The target was a putative pterin-4-alpha-carbinolamine dehydratase from Bacteroidota, with the sequence: MKPVLTDSELHLAIPTLKAWKIENDHLVKHFRFDDFSEAFAFMSRVALLSEKLNHHAHWLAVYNKVSLSLQTHEAGGITEKDLEFARMVDDFAD

The starting nanobody, numbered sequentially like the target rather than by an antibody scheme, was: EVQLVESGGGLVQAGGSLRLSCVASGIIVSDHILAWYRQPPGNERDWVATIFSSGTGYADSVKGRFTVSRDNAKNTLYLQMNSLEPEDTATYYCWDLRNRIWGQGTLVTVSS

Co-folded model of the target and the binder:
């Protein structure tokens, strides 16, 4: 099992990601799209990534807005699995 | 035992290039999130670049000039630094997220 990252380690790692924040022991990012179709396409890519990595985010979607919250549930915090997931999600938005 | 050993630092003129190496033992570089940080004289350690299994990321101050890469056969992380500026003068460190360890550092001095 990958270790839970300390606050100082997270602060060293956060600059490597695009606009992710730490909230309540989760790595959180908010996305906005042109319409629901684009938001759903993004969520579909996230779903495929989740299956590939066997790692699943909490997400909330309202029309063209999607919020993702990541942590490694079995570890009880943010691990490098969450960082790799976040990095790969950032590629979808580019 | 996990070790990271940086090398390739030295004195270079502004506009020049250097390639830093970070040789790892006790880990497999392709399996780890690895990063370069730098500490300018009298300042705090700043993030430079990170390599993930899925890609790379760079600080804004080095984008377009620096490239992080790895050679899995040599178990080595590289930092290619081009168009060097005096502000790039610092001790450069490699860092392994999983084991929470730093190398000893390699000094880069960019003269004007």
């Amino acid at each position: 099992m990958k270790p839970v990252l300390t606050d100082s380690e997270l602060h060293l790692a956060i600059p490597t990601l695009k606009a992710w924040k730490i909230e309540n022991d989760h790595l959180v990012k908010h996305f906005r799209f042109d319409d629901f179709s684009e938001a759903f396409a993004f969520m579909s890519r996230v779903a495929l990534l989740s299956e590939k990595l066997n790692h699943h985010a909490h997400w909330l979607a309202v029309y063209n807005k999607v919020s993702l919250s990541l942590q490694t549930h079995e570890a009880g915090g943010i691990t490098e699995k969450d960082l790799e997931f976040a990095r790969m999600v950032d590629d979808f938005a580019d | 035992e996990v070790q990271l050993v940086e090398s390739g630092g030295g004195l270079v003129q502004a506009g020049g290039s250097l390639r830093l190496s970070c040789v790892a033992s006790g880990i497999i570089v392709s399996d780890h999130i690895l990063a370069w940080y730098r500490q300018p004289p009298g300042n705090e350690r700043d993030w430079v670049a990170t390599i993930f299994s899925s890609g790379t990321g760079y600080a804004d101050s080095v984008k377009g000039r620096f490239t992080v890469s790895r050679d899995n056969a040599k178990n080595t992380l590289y930092l290619q630094m081009n168009s060097l500026e005096p502000e790039d003068t610092a001790t450069y460190y490699c860092w392994d997220l999983r084991n929470r360890i730093w190398g000893q550092g390699t000094l880069v001095t960019v003269s004007s």

All structures and binding outcomes described here were predicted, not measured.

The first round swapped T to N at position 50 and S to R at position 54, both in the binder's CDR2. T50 had rested against target T16, while S54 had hydrogen-bonded to target E84 and R87 and touched M88. The modelled complex was likely looser than with the starting design, which remained the running best. The variant could not be placed reliably, but arginine may have been too large for the serine's site and repelled by target R87.

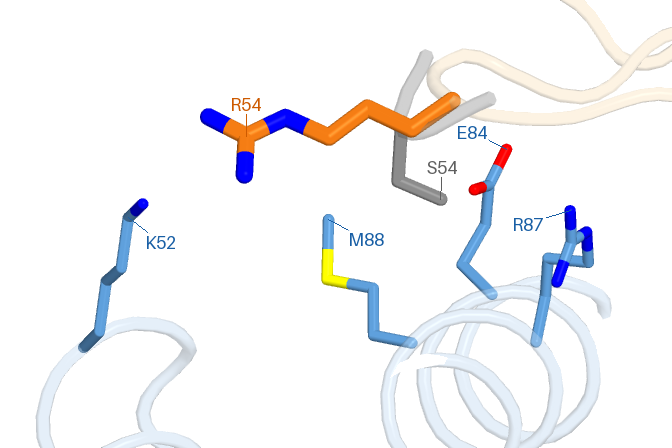
The S to R swap at position 54, with the old side chain gray, the new one orange, and target K52, E84, R87 and M88 blue. Throughout, dashed lines are the polar contacts of just the one model drawn; the discussion ignores those that don't recur across predictions.

The second round paired T to N at position 50, beside target T16, with T to W at position 56, a CDR2 residue that only grazed target R87. The prediction was of a probably worse binder, with no dependable pose. Both rounds so far had contained N50, which cast suspicion on it without isolating its effect.

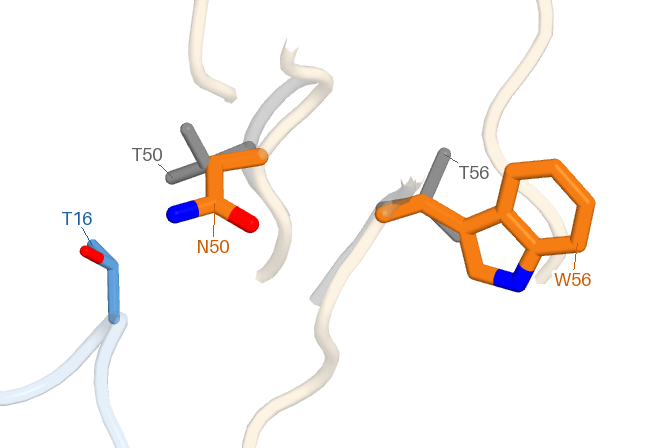
The swaps of T to N at position 50 and T to W at position 56, with target T16.

The third round swapped S to D at position 54, the partner of target E84 and R87, and R to K at position 98 in CDR3. R98 had formed a salt bridge with target E80 while lying against the like-charged target K2. For this binder, the pair was predicted to hinder binding. No trustworthy contacts emerged, although aspartate could plausibly have repelled target E84.

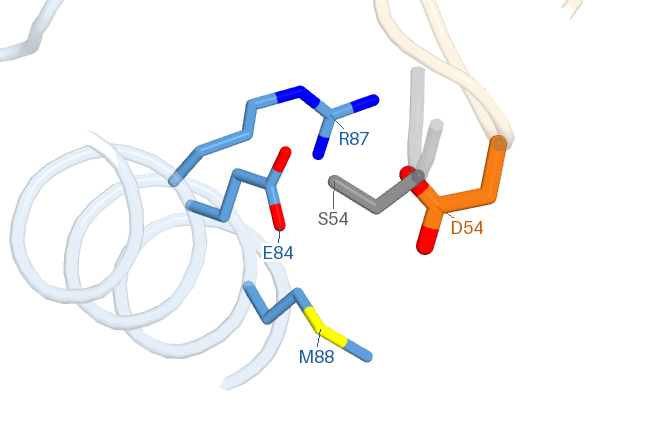
The S to D swap at position 54, with target E84, R87 and M88.

The fourth round swapped G to D at position 55 in CDR2 and W to M at position 95 in CDR3. The glycine had brushed target R87, and the tryptophan had lain against target L12. The predicted call was reduced binding, and the binder's placement was uncertain. Losing either glycine's flexibility or tryptophan's broad nonpolar face could have been responsible.

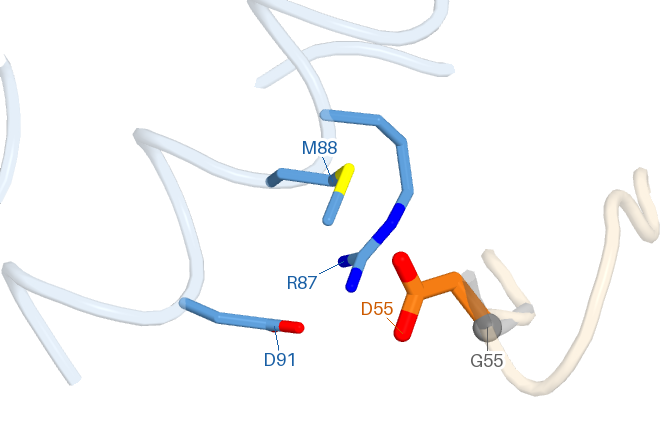
The G to D swap at position 55, overlaid on the earlier pose, with target R87, M88 and D91.

In the fifth round, G to D at position 55 accompanied S to D at position 53, whose backbone and side chain had both hydrogen-bonded to target E84. Following these swaps, the target was expected to be bound worse than by the running best. The geometry was unresolved, but two added carboxylates may have suited a loop facing a glutamate poorly.

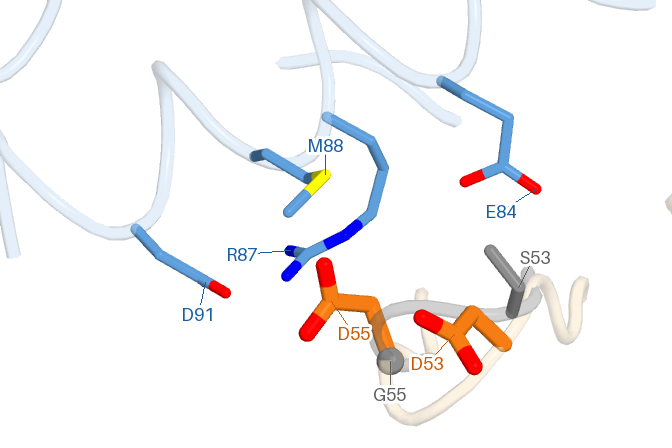
The swaps of G to D at position 55 and S to D at position 53, overlaid on the earlier pose, with target E84, R87, M88 and D91.

The sixth round combined S to D at position 54 with R to T at position 98, again altering the partners of target E84 and E80. Judged against the running best, the pair conferred diminished predicted binding and gave no reliable pose. D54, shared with the third round, was the natural suspect, though it was never tested alone.

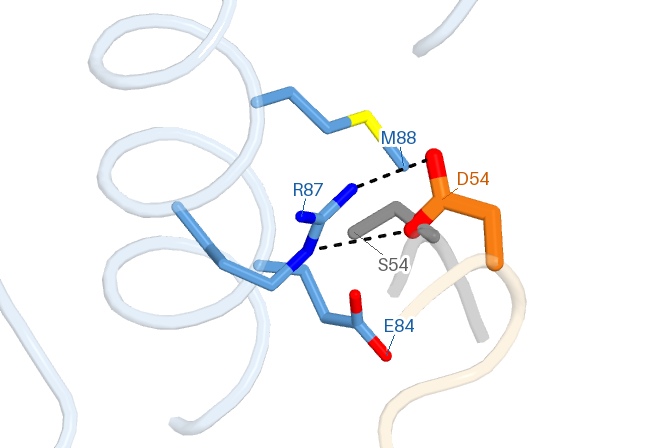
The S to D swap at position 54, shown with target E84, R87 and M88.

The seventh round swapped D to K at position 31, a CDR1 residue without lasting target contact, and S to T at position 54, beside target E84, R87 and M88. The computed complex was likely looser than with the running best, and its arrangement was unclear. Threonine retained a hydroxyl, so its extra methyl may have crowded the site, although the charge reversal could also have mattered.

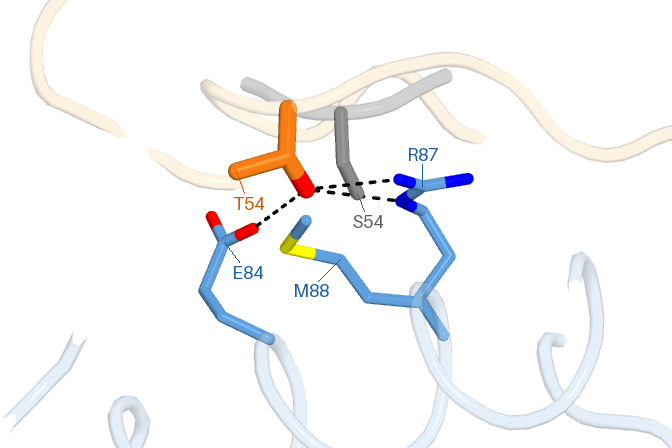
The S to T swap at position 54, with target E84, R87 and M88.

The eighth round swapped only T to I at position 56, at the fringe of target R87. This was predicted to be a probably neutral change, and the starting design stayed the running best. Isoleucine made the same glancing contact, suggesting that polarity mattered little here.

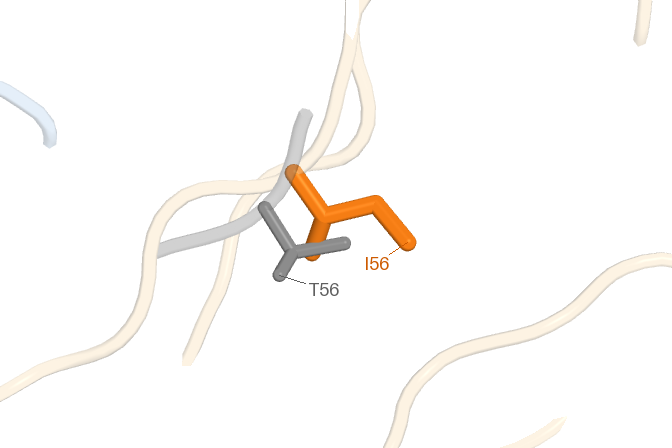
The T to I swap at position 56, with no target residue near enough to draw.

The ninth round swapped S to I at position 53 and L to W at position 97 in CDR3. The serine had hydrogen-bonded to target E84, and the leucine had touched target L5 and E80. For this binder, the pair was predicted to help binding, and both swaps were carried forward.

I53 kept the backbone bond to target E84 and leaned on that residue, while W97 spread across target L5, E9, L12, A13 and L83. Elsewhere, binder W95 reached target E9 and binder R100 reached target P3. Binder T50 and F52 ceased packing against target T16, and F52 also left target L83. The indole probably covered a largely nonpolar patch better than leucine had, but the two swaps' contributions were not separated.

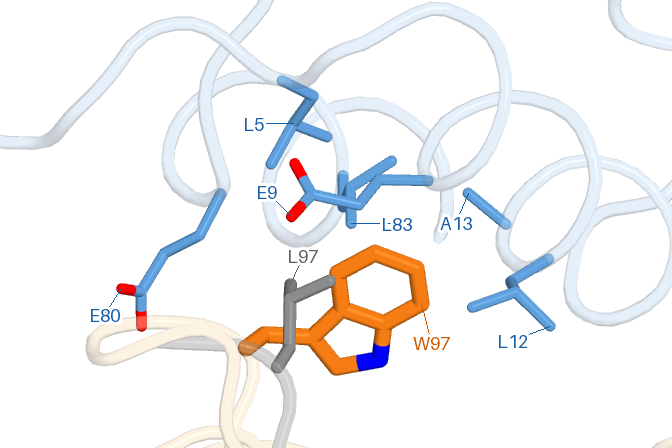
The L to W swap at position 97, with target L5, E9, L12, A13, E80 and L83.

The tenth round swapped R to N at position 98. The arginine had held target E80 through a salt bridge, a backbone hydrogen bond and packing, but still lay near target K2. The predicted call was enhanced binding, and N98 joined the running best.

Asparagine kept only the packing against target E80. Binder F52 regained target L83, while binder R100 met target L5 and traded packing against target P3 for a hydrogen bond to its backbone. Relief of repulsion from target K2, together with these adjustments, may have outweighed the lost salt bridge. Threonine had also removed the charge in the sixth round, where D54 could have masked any benefit.

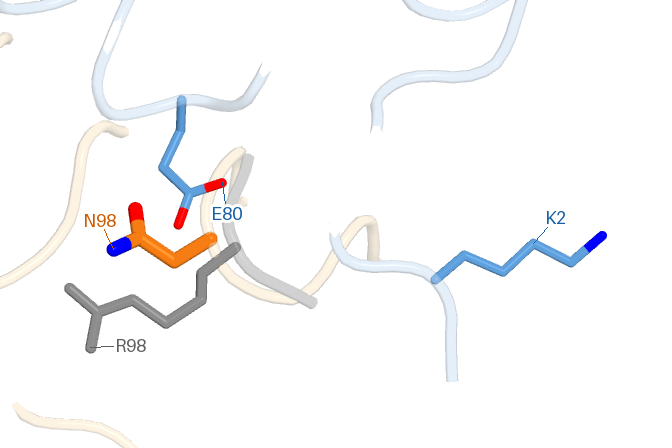
The R to N swap at position 98, with target K2 and E80.

The eleventh round swapped F to L at position 52 in CDR2 and R to K at position 100 in CDR3. F52 had covered target L83, E84 and R87. R100 had bonded to the backbone of target P3 and V4, touched L5, and formed salt bridges with E9 and E80. Following these swaps, the target was expected to be bound far worse than by the running best. No credible pose resulted. Lysine probably could not reproduce arginine's spread of hydrogen bonds, and leucine offered less surface than the ring.

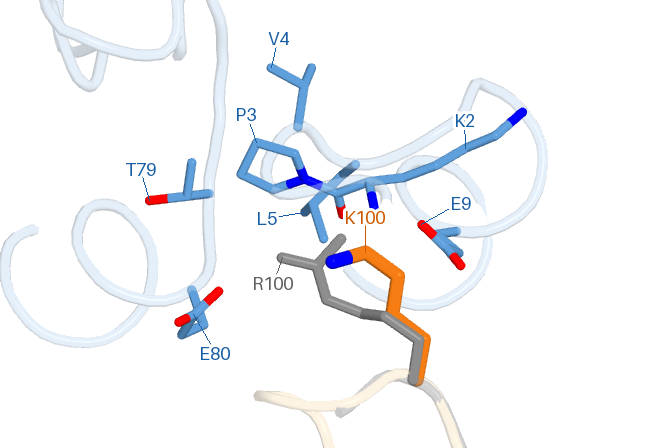
The R to K swap at position 100, overlaid on the earlier pose, with target residues including P3, V4, E9 and E80.

The twelfth round repeated T to I at position 56, which by then had no consistent target contact. Judged against the running best, it conferred essentially no change in predicted binding and was not retained. Isoleucine merely skimmed target R87, again suggesting a peripheral position.

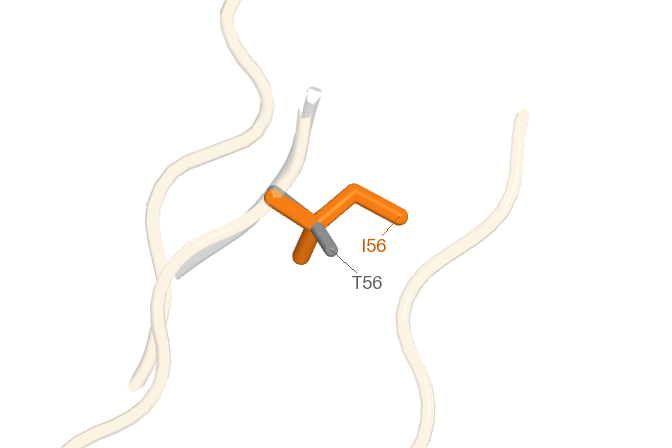
The T to I swap at position 56, with no target residue within drawing distance.

The thirteenth round swapped T to K at position 50 and S to D at position 54. T50 now hydrogen-bonded to target T16, and S54 to target E84 and R87. The modelled complex was likely far looser than with the running best and had no settled geometry. Either small hydroxyl site may have been unable to accommodate a charge.

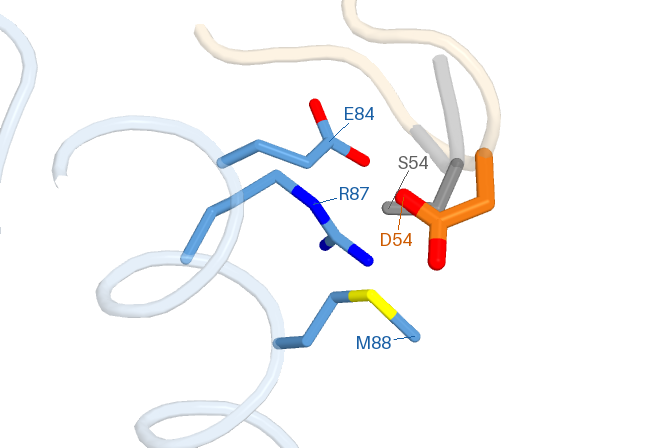
The S to D swap at position 54, overlaid on the earlier pose, with target E84, R87 and M88.

The fourteenth round swapped I to N at position 53, which lay against target E84, and R to K at position 100, which linked the target's N-terminal backbone with E9 and E80. The prediction was of a probably far worse binder, whose contacts could not be assigned. A second large loss with K100 pointed toward a need for arginine, although removing isoleucine's packing may have contributed.

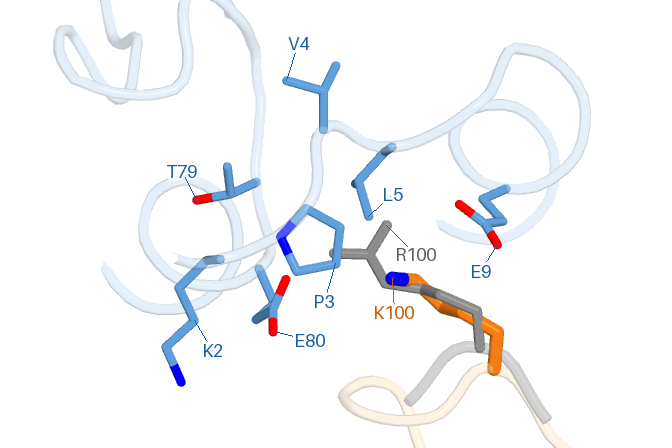
The R to K swap at position 100, with target residues including P3, V4, L5, E9 and E80.

The fifteenth round swapped F to G at position 52 and S to D at position 54, which together had contacted target L83, E84, R87 and M88. For this binder, the pair was predicted to hinder binding severely. No pose was dependable, but deleting the ring presumably sacrificed packing, while aspartate again risked repelling target E84.

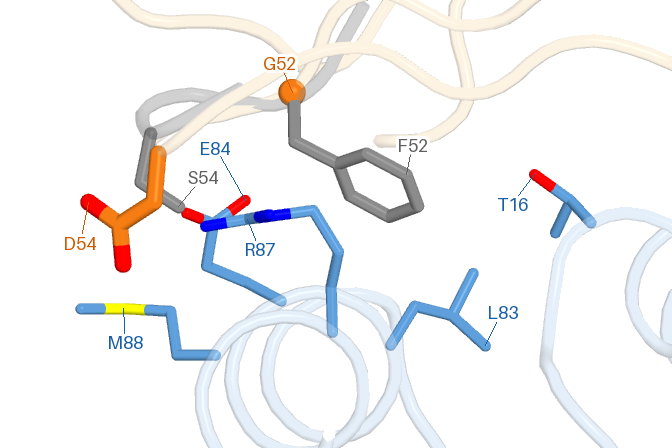
The swaps of S to D at position 54 and F to G at position 52, overlaid on the earlier pose, with target T16, L83, E84, R87 and M88.

The sixteenth round swapped G to N at position 57 in CDR2 and N to S at position 99 in CDR3. Neither old residue had engaged the target steadily. The predicted call was greatly enhanced binding, and both swaps entered the running best.

N57 hydrogen-bonded to target R87 and the backbone of target T16, whereas S99 found no regular partner. Binder W47 gained a hydrogen bond to target T16 and binder F52 reached target L17, while binder S54 lost its bonds to target R87. An amide bridging two stretches of the target was the likelier explanation, though an indirect effect of S99 could not be excluded.

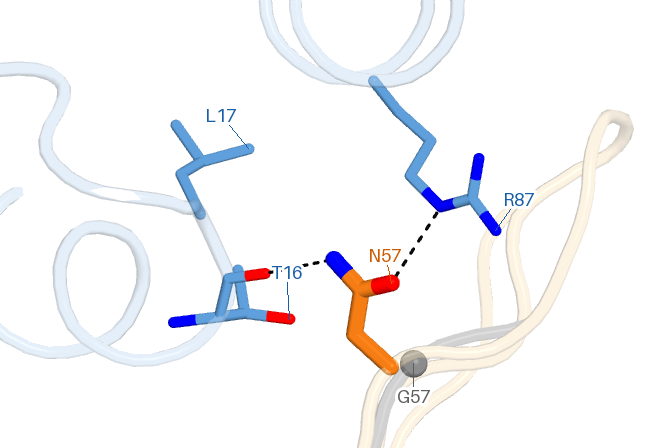
The G to N swap at position 57, with target T16, L17 and R87.

The seventeenth round swapped G to N at position 55, where glycine had scarcely met target R87. Following this swap, the target was expected to be bound far worse than by the running best, and no reliable pose emerged. So slight a contact did not explain the loss. The loop may have needed glycine's small size or backbone freedom, consistent with both earlier aspartate variants.

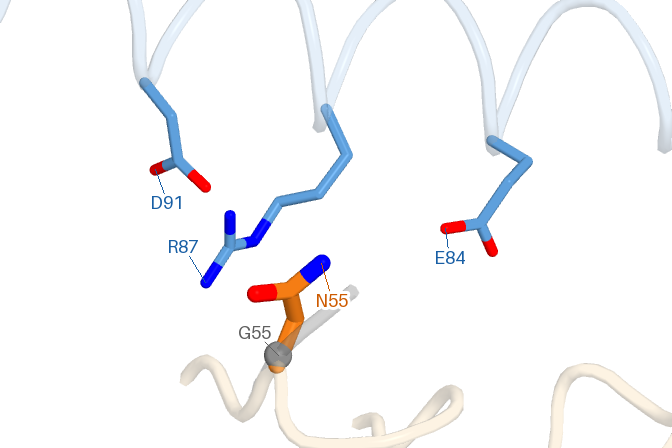
The G to N swap at position 55, overlaid on the earlier pose, with target E84, R87 and D91.

The best design overall came from the sixteenth round, carried I53, N57, W97, N98 and S99, and was predicted to bind far better than the start, with a confidently modelled interface. Its sequence was: EVQLVESGGGLVQAGGSLRLSCVASGIIVSDHILAWYRQPPGNERDWVATIFISGTNYADSVKGRFTVSRDNAKNTLYLQMNSLEPEDTATYYCWDWNSRIWGQGTLVTVSS

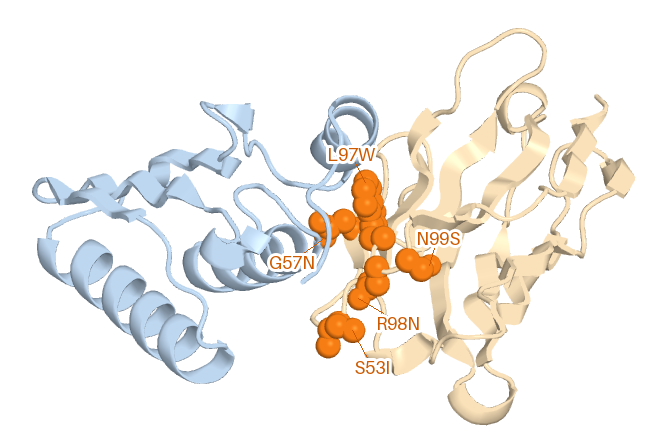
The whole final complex, with the target pale blue, the binder pale orange and side chains differing from the start as orange spheres.

Taken together, the predictions favored a binder that covered the target's helical surfaces with large nonpolar side chains and anchored them with hydrogen bonds. In CDR3, this meant tryptophan at position 97 over target L5, L12, A13 and L83, tryptophan at 95, neutral asparagine at 98, and arginine at 100 to engage the target's backbone and glutamates. In CDR2, it meant an aromatic ring at 52, isoleucine at 53, small hydroxyl residues at 50 and 54, glycine at 55, and an amide at 57 between target T16 and R87. Binder I33, Y37, W47 and W102 added contacts but were never varied, while position 56 tolerated isoleucine.

The predictions disfavored acidic residues at binder positions 53 to 55 near target E84, enlargement of S54 or G55, smaller side chains at 52, arginine at 98 near target K2, and lysine at 100. Only the preferences for N98 and G55 rested on single swaps; the others were inferred from pairs and were correspondingly less certain.